User: How does this antibody Fv sit on its target, ribonuclease P from Lactobacillales, or possibly one domain of it?

Target: MFSQINHYLLYQGLKYVKPEKSGTEADAMRAFKAQGQAARAEMRNLSKALSQDLPGFKMDRVSNWANQAQIGRPHFWTYFHAIDDNYDEVGFAIRLYGQQDDFGISVEVSFIERKKSDETLAKQAKVLDVPITEPLYYWVQENGESHREEGTESNRQKLLEELADGNIRKVLVKKDIPMTETMTIQELVPKLLEAFRDLFPYYEATKK

Starting design: VH: QITLKESGPTLVKPTQTLTLTCTFSGFSASEYYTIVSWIRQPPGKALEWLASINHNDRKFYNPSLKSRLTVTKDTSKNQVVLTMTNMDPVDTATYYCARAFPLFLQYWGQGTLVTVSS VL: DIQMTQSPSSLSTSVGDRVTITCRASQDISNFLAWYQQKPGKAPKLLIYDASNLRSGVASRFSGSGSGTDFTFTISSLQPEDVATYFCQQAYRYPLTFGQGTKLEIK

Structure prediction before any mutation:
């Protein structure tokens, strides 16, 4: 059950202030932190359960409930890297998406943005060497903005040309798994594992 | 000190549009965790939530009344405005504005009684 | 919509007595429940948030418990100033919904 995550999605864009510095807002800020931590704990429990069925991969820390500017960040993520890999290498991630009552988990072949190198990006781009079909899709950064491209062979060929022309450098492959707050971890993990299997050829391409 | 105060007409005729203003101090409509909600209470009856607006101008409406309600904010005046169209005698109630975080109603105005009669 | 059913609708008891009011949600709302006190002619006052958390400045004789669908509000020893209507509110999702209230009086 993911009720804490579903509720915490309302906190997107809200700023946390430490209770001792918030004056009359102290109760509200204590609730904010407690709810963010509870939502993060739900994501951590899901990530740990998933990790137990991904032998050969190590689980990174779940993202914090607020960013460095102390803005609520309910779209939690967890990276998974091969046990012997450094954190600058391509791996998998799960990432929460959506809004209250309309949310899910994206599984992606991706990398940690703050750890990446030019070699990381070059390896990541090899996801375009693998044929694709929906419901897989690309997440592409162009001119500093990211957008979705449907997983079609037509789009794959277009993105190969844009890569060769230097118009894009960052291409992720993703699959969305819708969820509800009433789903159990036992119901959700098999669906996420199917998405990992579907994405595995793209991950393997980045290792060649 | 956080305060909220409702202002507007206390008597409205059937079919007219009600406009209520919530003026607040001790926080800003443009600052984080600023969610202002409108709630009404008919005499001797239960509370009914009407609408909410957050600091990012996202709006939420009671589905049974959505076609009649508009909530807006004026950050320069620290005001939130509720408009309710096609008033009817069953809409006679005390109308409150309140500050929420995000859905707990922490601070309430004193309320204003709006009577709808011909 | 999440419907809130509160009981009893009224209660008359003596100063010093323990008071218990219950609230049931039509679906699981985890711990996202608030309790309010409303005195005649006055705005509601938040007493308890997240089912069991006492708001700063609220007397310790007030408490709340429960999770999921069933919630309880308690006054450990009724005082004369506690004469009011008490109501619950689910704070889990929009639309916000309230219990119909419990009128508390002293014998």
């Amino acid at each position: 059950m993911f009720s804490q995550i579903n509720h915490y999605l309302l906190y997107q864009g809200l700023k946390y202030v430490k209770p001792e510095k918030s004056g009359t807002e102290a109760d509200a800020m204590r609730a904010f932190k407690a709810q963010g931590q509870a939502a993060r704990a739900e994501m951590r429990n899901l990530s740990k359960a998933l990790s137990q069925d991904l032998p050969g991969f190590k689980m990174d820390r779940v993202s914090n409930w607020a960013n460095q500017a102390q803005i609520g960040r309910p779209h939690f993520w967890t990276y998974f890297h091969a046990i012997d890999d450094n954190y600058d290498e391509v791996g998998f991630a799960i990432r929460l998406y959506g809004q209250q009552d309309d949310f899910g988990i994206s599984v992606e072949v991706s990398f940690i943005e703050r750890k990446k190198s030019d070699e990381t990006l070059a390896k990541q781009a090899k996801v375009l060497d693998v044929p694709i079909t929906e419901p897989l899709y690309y997440w592409v950064q162009e001119n500093g903005e990211s957008h979705r491209e449907e997983g079609t062979e037509s789009n794959r060929q277009k993105l190969l040309e844009e890569l060769a022309d230097g118009n894009i450098r960052k291409v992720l492959v993703k699959k969305d798994i819708p969820m509800t707050e009433t789903m159990t971890i036992q119901e959700l993990v098999p669906k996420l594992l199917e998405a990992f299997r579907d994405l595995f050829p793209y991950y393997e391409a980045t290792k060649k | 000190q956080i305060t909220l105060k409702e202002s507007g007409p206390t008597l409205v005729k059937p079919t007219q549009t009600l406009t209520l203003t919530c003026t607040f101090s001790g926080f800003s409509a443009s600052e984080y965790y600023t969610i202002v909600s409108w709630i009404r209470q008919p005499p001797g009856k239960a509370l009914e939530w009407l609408a909410s607006i957050n600091h990012n101008d996202r709006k939420f409406y009671n589905p049974s009344l959505k076609s009649r309600l508009t909530v807006t904010k004026d950050t320069s005046k620290n005001q939130v405005v509720l408009t309710m169209t096609n008033m009817d005698p069953v809409d006679t109630a005390t109308y409150y504005c309140a500050r929420a975080f995000p859905l707990f109603l922490q601070y309430w105005g004193q309320g204003t009684l709006v009577t709808v009669s011909s | 919509d999440i419907q809130m059913t509160q009981s009893p609708s009224s209660l008359s008891t003596s100063v010093g007595d323990r008071v218990t009011i219950t609230c049931r949600a039509s679906q699981d709302i985890s711990n996202f429940l608030a309790w309010y006190q409303q005195k005649p002619g006055k705005a509601p006052k938040l007493l308890i948030y997240d089912a069991s958390n006492l708001r700063s400045g609220v007397a310790s004789r007030f408490s709340g418990s429960g999770s999921g669908t069933d919630f309880t509000f308690t006054i450990s020893s009724l005082q004369p100033e506690d004469v009011a209507t008490y109501f619950c509110q689910q704070a889990y999702r929009y639309p916000l919904t309230f219990g119909q209230g419990t009128k508390l009086e002293i014998k």

Expert: The structures and binding effects are all computed, not measured. Numbering is sequential along each chain; H: and L: mark the antibody's heavy and light chains, and unprefixed residues are the target's.

In CDR-H3, H:Phe101, H:Pro102 and H:Leu103 cover a hydrophobic patch including Leu10, Tyr11, Ala28, Met29 and Phe32. Around it, H:Arg99 pairs with Glu25, L:Tyr49 hydrogen-bonds to Asp27, and L:Arg93 forms salt bridges with Asp101 and Glu181.

User: What happens in the first trial, with H:His55→Phe and L:Arg55→Tyr?

Expert: The design is predicted to bind more tightly and becomes the baseline. H:Phe55 gives up histidine's contacts with Gly13 and Leu14, while L:Tyr55 rests against Asp27, which arginine only grazed. That packing may outweigh the loss, though neither mutation is tested alone.

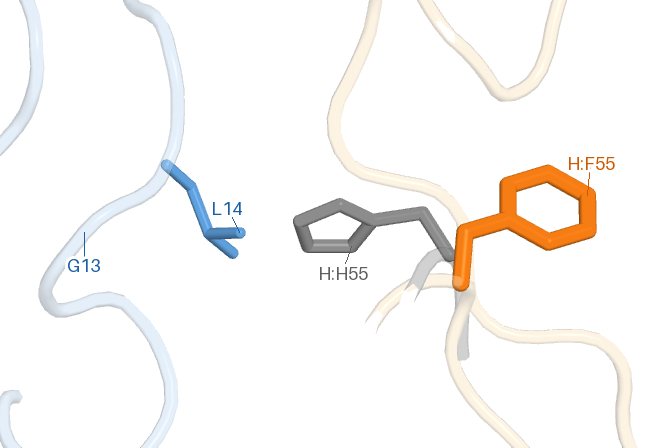
H:His55→Phe near Gly13 and Leu14, with the old side chain gray, the new one orange and target residues blue. Dashes in these pictures mark polar contacts in a single prediction; the text counts only contacts that most of the models share.

User: What about H:Tyr32→Phe, H:Arg58→Tyr and L:Arg93→Val?

Expert: Predicted binding hardly changes, so the baseline stays. H:Phe32 keeps Val17 but loses Glu25, and H:Tyr58 drops a marginal contact with Gln99. L:Val93 trades the salt bridges for packing against Gln100, suggesting that their loss can be offset.

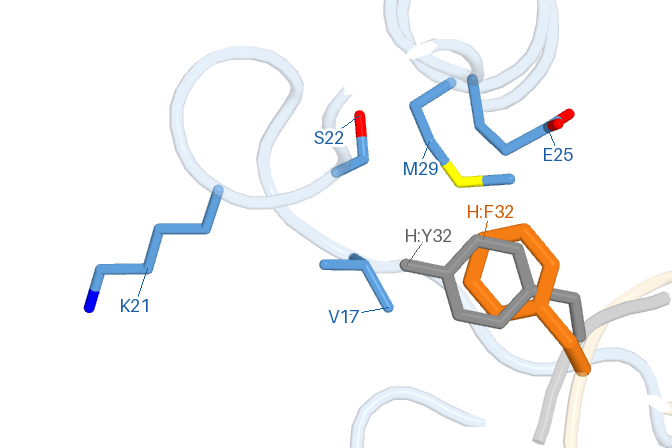
H:Tyr32→Phe near Val17, Glu25 and Met29.

User: And H:Asn56→Tyr, L:Tyr49→Asp and L:Tyr94→Phe?

Expert: These are predicted to weaken binding greatly. H:Tyr56 gains a hydrogen bond to Gly13, and L:Phe94 loses only faint contacts. At framework position L:49, however, the bond to Asp27 and the packing against Asp27 and Ala31 disappear. Placing a carboxylate near Asp27 probably adds repulsion.

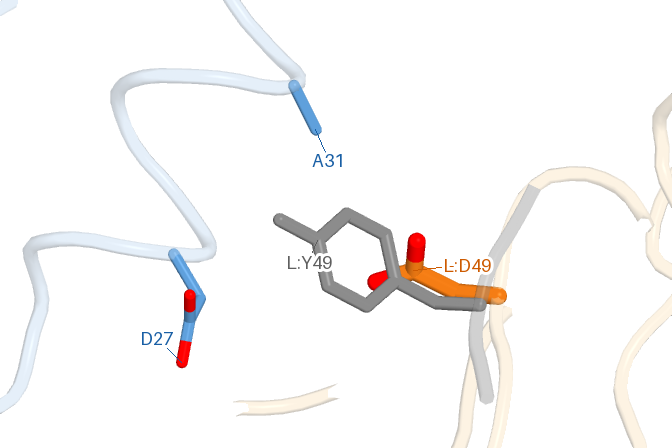
L:Tyr49→Asp near Asp27 and Ala31.

User: How do H:Phe101→Pro and L:Ser30→Glu fare?

Expert: This variant is predicted to bind far more weakly. Phenylalanine lay against Tyr11, Ala28, Met29 and Phe32, whereas proline only skims Glu25 and Ala28 and may distort the loop. L:Glu30 adds a hydrogen bond to Ser3, but nearby L:Tyr92 loses its hold on Ser3 and Asn6.

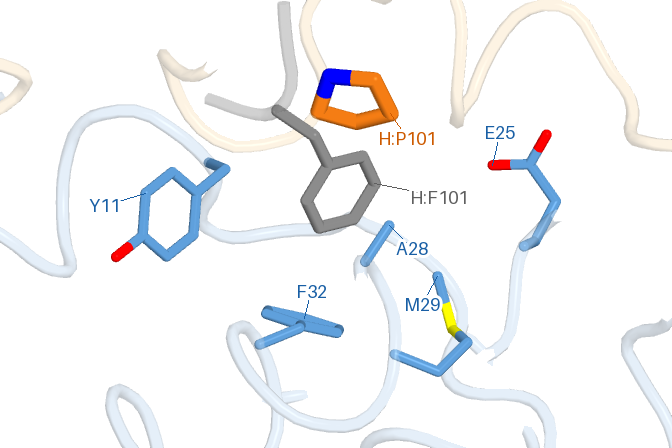
H:Phe101→Pro with Tyr11, Ala28, Met29 and Phe32.

User: What do H:Pro102→Lys and L:Leu54→Tyr do?

Expert: They are predicted to weaken binding sharply, and the antibody cannot be placed reliably, so its new contacts are unknown. H:Pro102 sat against Tyr11, while L:Leu54 was peripheral. A charge forced into the hydrophobic patch is a plausible cause.

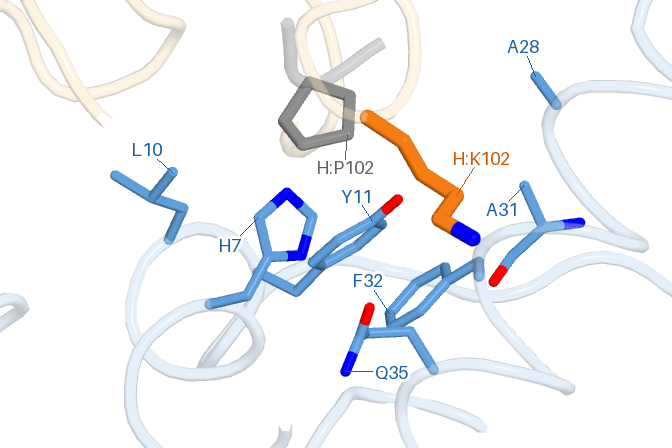
H:Pro102→Lys laid onto the baseline's pose, near Leu10, Tyr11 and Phe32.

User: What about H:Asn56→Asp with L:Leu54→Phe?

Expert: The design is predicted to bind more weakly. H:56 still has no stable contact, and L:54 still just brushes Asp27. L:Ser56 loses a hydrogen bond to Asp27, but the contacts offer no clear explanation.

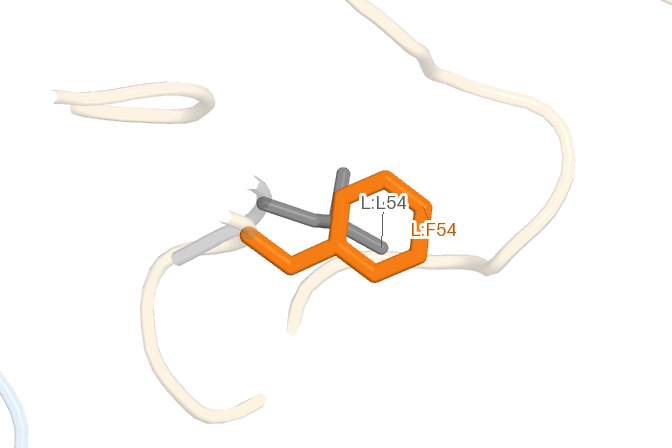
L:Leu54→Phe, with no target residue close enough to draw.

User: And H:Asn54→Trp with H:Pro102→Val?

Expert: This pair is predicted to strengthen binding, and both mutations enter the baseline. Tryptophan reaches Leu10 and Leu14, where asparagine made no lasting contact. Valine keeps Tyr11 and adds Leu10. Fuller coverage of the hydrophobic patch is the likely benefit, although H:Tyr33 loses Leu14 and H:Phe101 loses Met29.

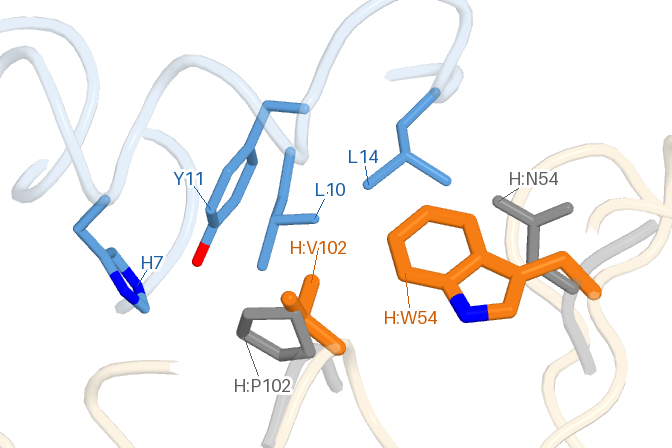
H:Pro102→Val and H:Asn54→Trp with His7, Leu10, Tyr11 and Leu14.

User: What follows from H:Tyr32→Trp, L:Ser30→Arg and L:Ser56→Gly?

Expert: Together they are predicted to weaken binding. H:Trp32 still lies against Lys15. L:Arg30 shifts a hydrogen bond from Gln4 to Ser3 and gains a salt bridge with Glu42, while L:Gly56 keeps only the backbone bond to Asp27. Glycine's flexibility might hurt, but the cause is unresolved.

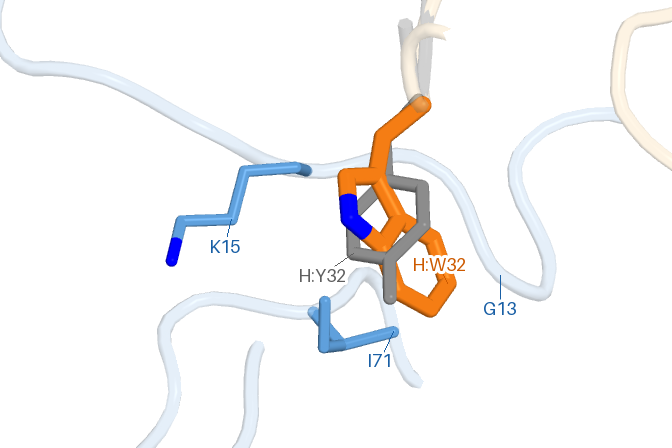
H:Tyr32→Trp near Gly13, Lys15 and Ile71.

User: How about L:Tyr49→His and L:Tyr92→Leu?

Expert: That variant is predicted to bind more weakly. Histidine scarcely reaches Asp27 and Ala31 and loses the hydrogen bond. L:Leu92 retains the backbone bonds to His7 and Gln100 but sheds tyrosine's side-chain contacts with Ser3, Asn6, His7 and Glu181. Either loss could matter.

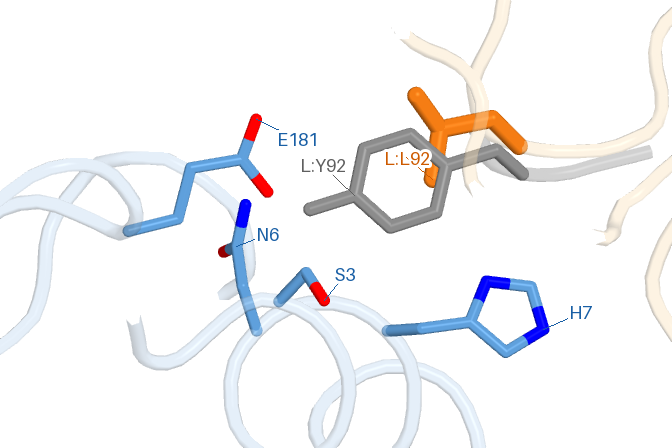
L:Tyr92→Leu with Ser3, Asn6, His7 and Glu181.

User: And L:Asp50→Asn with L:Tyr92→Ser?

Expert: Binding is predicted to stay about the same, so neither is kept. L:50 remains at the fringe of Ala31 and Gln35. Serine preserves the same backbone bonds as leucine, which suggests that the L:92 ring is dispensable and points toward L:Tyr49→His as the previous trial's problem.

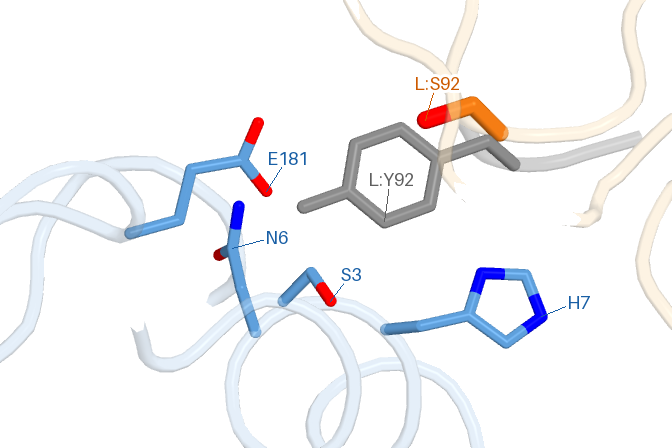
L:Tyr92→Ser with Ser3, Asn6, His7 and Glu181.

User: What do L:Phe32→Arg and L:Tyr55→Phe give?

Expert: They are predicted to weaken binding. L:Arg32 gains a hydrogen bond to Gln35 but loses the ring's packing against Gln4, while L:Phe55 still meets Asp27. Hydrogen bonds to Asn6, Glu25 and Asp27 vanish elsewhere, so the cost may be spread across the interface.

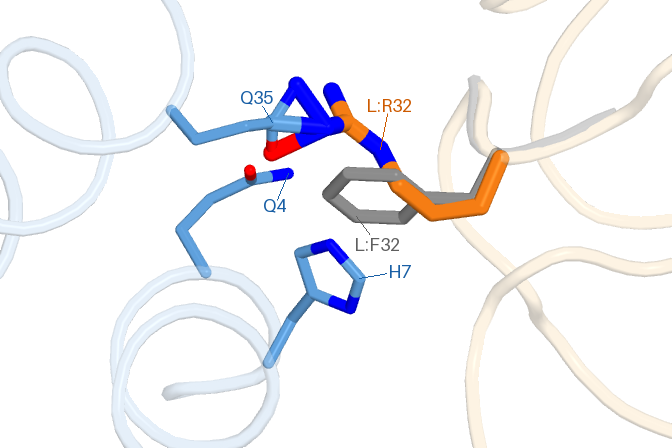
L:Phe32→Arg near Gln4, His7 and Gln35.

User: What about H:Tyr32→Ser and H:Phe60→Ile?

Expert: Predicted binding is essentially unchanged, and the baseline stands. H:Ser32 replaces packing against Lys15 with a bond between the backbones, and H:Ile60 loses only a glancing contact with Leu10. Neither ring appears essential.

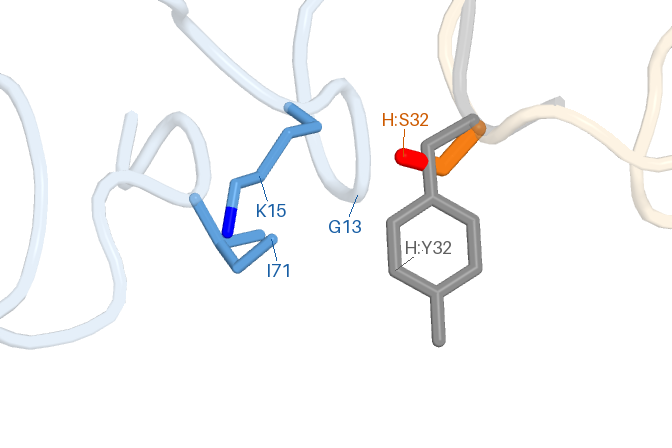
H:Tyr32→Ser near Gly13, Lys15 and Ile71.

User: And L:Ala91→Tyr with L:Arg93→Trp?

Expert: The result is predicted to bind much more weakly. L:Tyr91 adds bulk yet only grazes His7 and Gln35, and L:Trp93 packs against Gln100 and Asp101 without the salt bridges. Heavy-chain contacts with the hydrophobic patch also rearrange. Since valine at L:93 was tolerated, crowding seems likelier than charge loss alone.

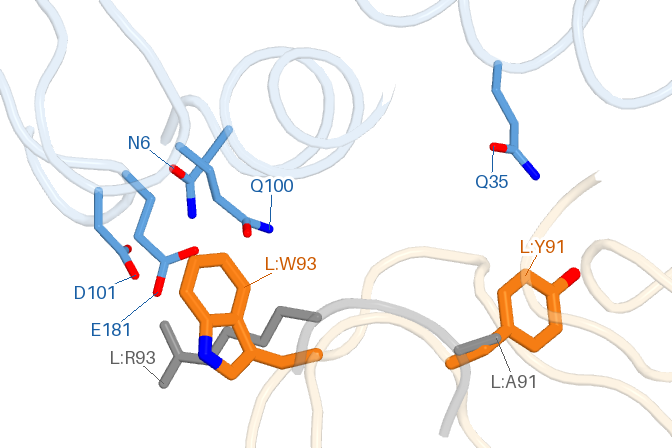
L:Arg93→Trp and L:Ala91→Tyr with Gln35, Gln100, Asp101 and Glu181.

User: How do L:Tyr49→Ser and L:Arg93→Thr fare?

Expert: These mutations are predicted to weaken binding. Serine loses Asp27 and Ala31, and threonine exchanges the salt bridges for hydrogen bonds to Gln100 and Asp101. Removing L:Tyr49 again accompanies a setback, though always alongside other mutations.

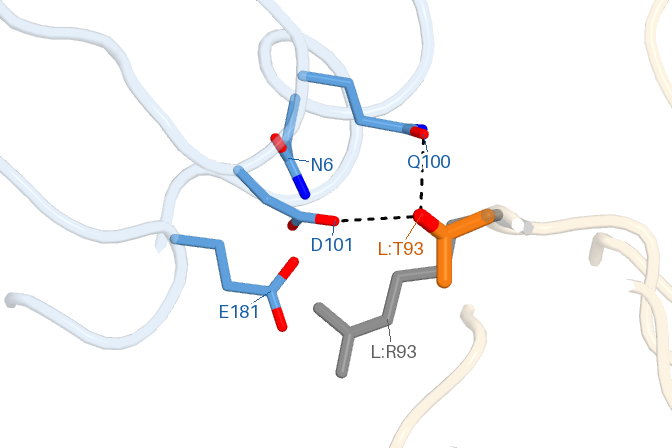
L:Arg93→Thr near Gln100, Asp101 and Glu181.

User: What happens with H:Val102→Leu and L:Arg93→Asn?

Expert: The antibody is predicted to bind more weakly. Leucine keeps Tyr11 but moves from Leu10 to Ala31 and Phe32, and neighboring H:Phe101 loses Tyr11. L:Asn93 makes hydrogen bonds in place of salt bridges. Disturbed central packing, the lost charge or both could be responsible.

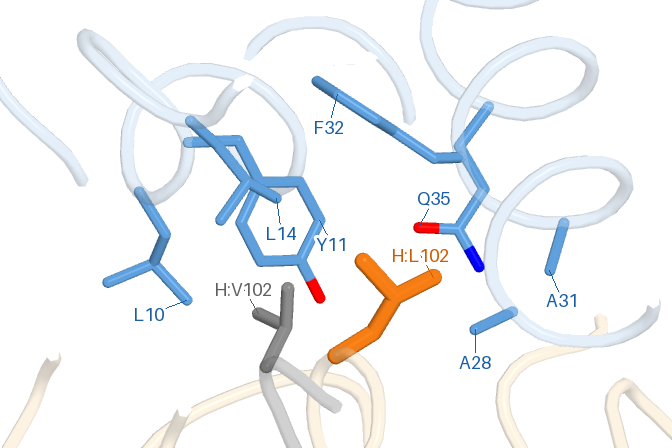
H:Val102→Leu with Leu10, Tyr11, Ala31 and Phe32.

User: And H:Tyr32→Asp with L:Ser56→Tyr?

Expert: Little change in binding is predicted, so the baseline remains. H:Asp32 stays against Lys15 and adds a backbone bond to it. L:Tyr56 keeps only the backbone bond to Asp27, implying that serine's side-chain bond can be spared.

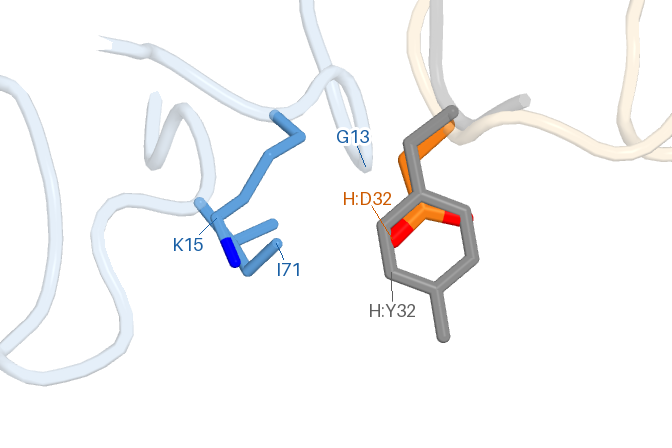
H:Tyr32→Asp near Gly13, Lys15 and Ile71.

User: What about H:Phe101→Val, H:Gln106→Glu and L:Asn31→Gln?

Expert: This design is predicted to bind more tightly, and all three mutations are kept. Valine leaves Tyr11 and Phe32 but, unlike proline, settles against Glu25, Ala28 and Met29. The longer L:Gln31 takes over the hydrogen bond to Gln4 from L:Ser30, while H:Glu106 loses its bond to Glu25. H:Tyr33 also gains Leu14 and Val17. The fit may improve overall, but no single mutation can be credited.

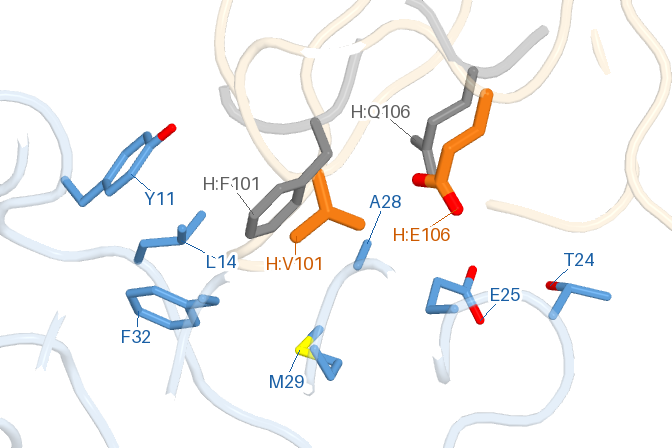
H:Phe101→Val and H:Gln106→Glu with Tyr11, Thr24, Glu25, Ala28 and Met29.

User: Which design is best overall?

Expert: The one just formed, which is predicted to bind far more tightly than the start, with a confidently modelled interface. It carries H:Asn54→Trp, H:His55→Phe, H:Phe101→Val, H:Pro102→Val, H:Gln106→Glu, L:Asn31→Gln and L:Arg55→Tyr.

Final design: VH: QITLKESGPTLVKPTQTLTLTCTFSGFSASEYYTIVSWIRQPPGKALEWLASIWFNDRKFYNPSLKSRLTVTKDTSKNQVVLTMTNMDPVDTATYYCARAVVLFLEYWGQGTLVTVSS VL: DIQMTQSPSSLSTSVGDRVTITCRASQDISQFLAWYQQKPGKAPKLLIYDASNLYSGVASRFSGSGSGTDFTFTISSLQPEDVATYFCQQAYRYPLTFGQGTKLEIK

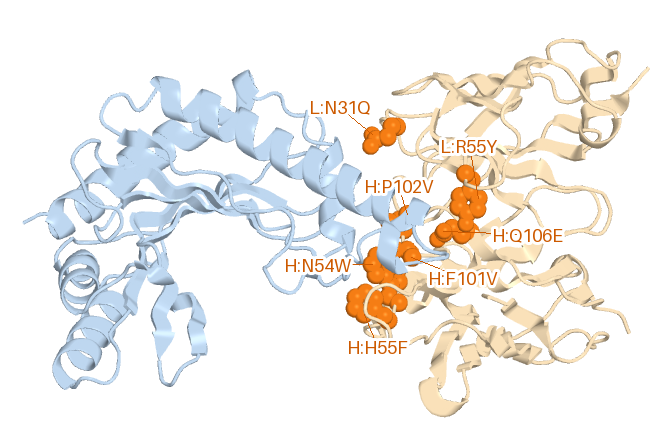
The final complex, with the target pale blue, the binder pale orange and side chains that differ from the start as orange spheres.

User: What does this target want from a binder?

Expert: The predictions favor hydrophobic coverage of Leu10, Tyr11, Leu14, Ala28, Met29 and Phe32. Compact valines at H:101 and H:102 serve at the center, surrounded by H:Tyr33, H:Trp54, H:Phe55, H:Leu103 and H:Phe104.

Beside that patch, they favor tyrosines at L:49 and L:55 against Asp27, a backbone bond to it from L:56, and L:Phe32 against Gln4, His7 and Gln35. Arginines at H:99 and L:93 complement Glu25 and the Asp101 and Glu181 pair, respectively, though L:Arg93 is replaceable in one combination. H:32 and L:92 appear more permissive, perhaps because their backbones can make the contacts.

The predictions argue against proline at H:101, lysine at H:102, replacing L:Tyr49, and large aromatics at L:91 and L:93 together. Because every trial combines mutations, each preference for a single position remains an inference.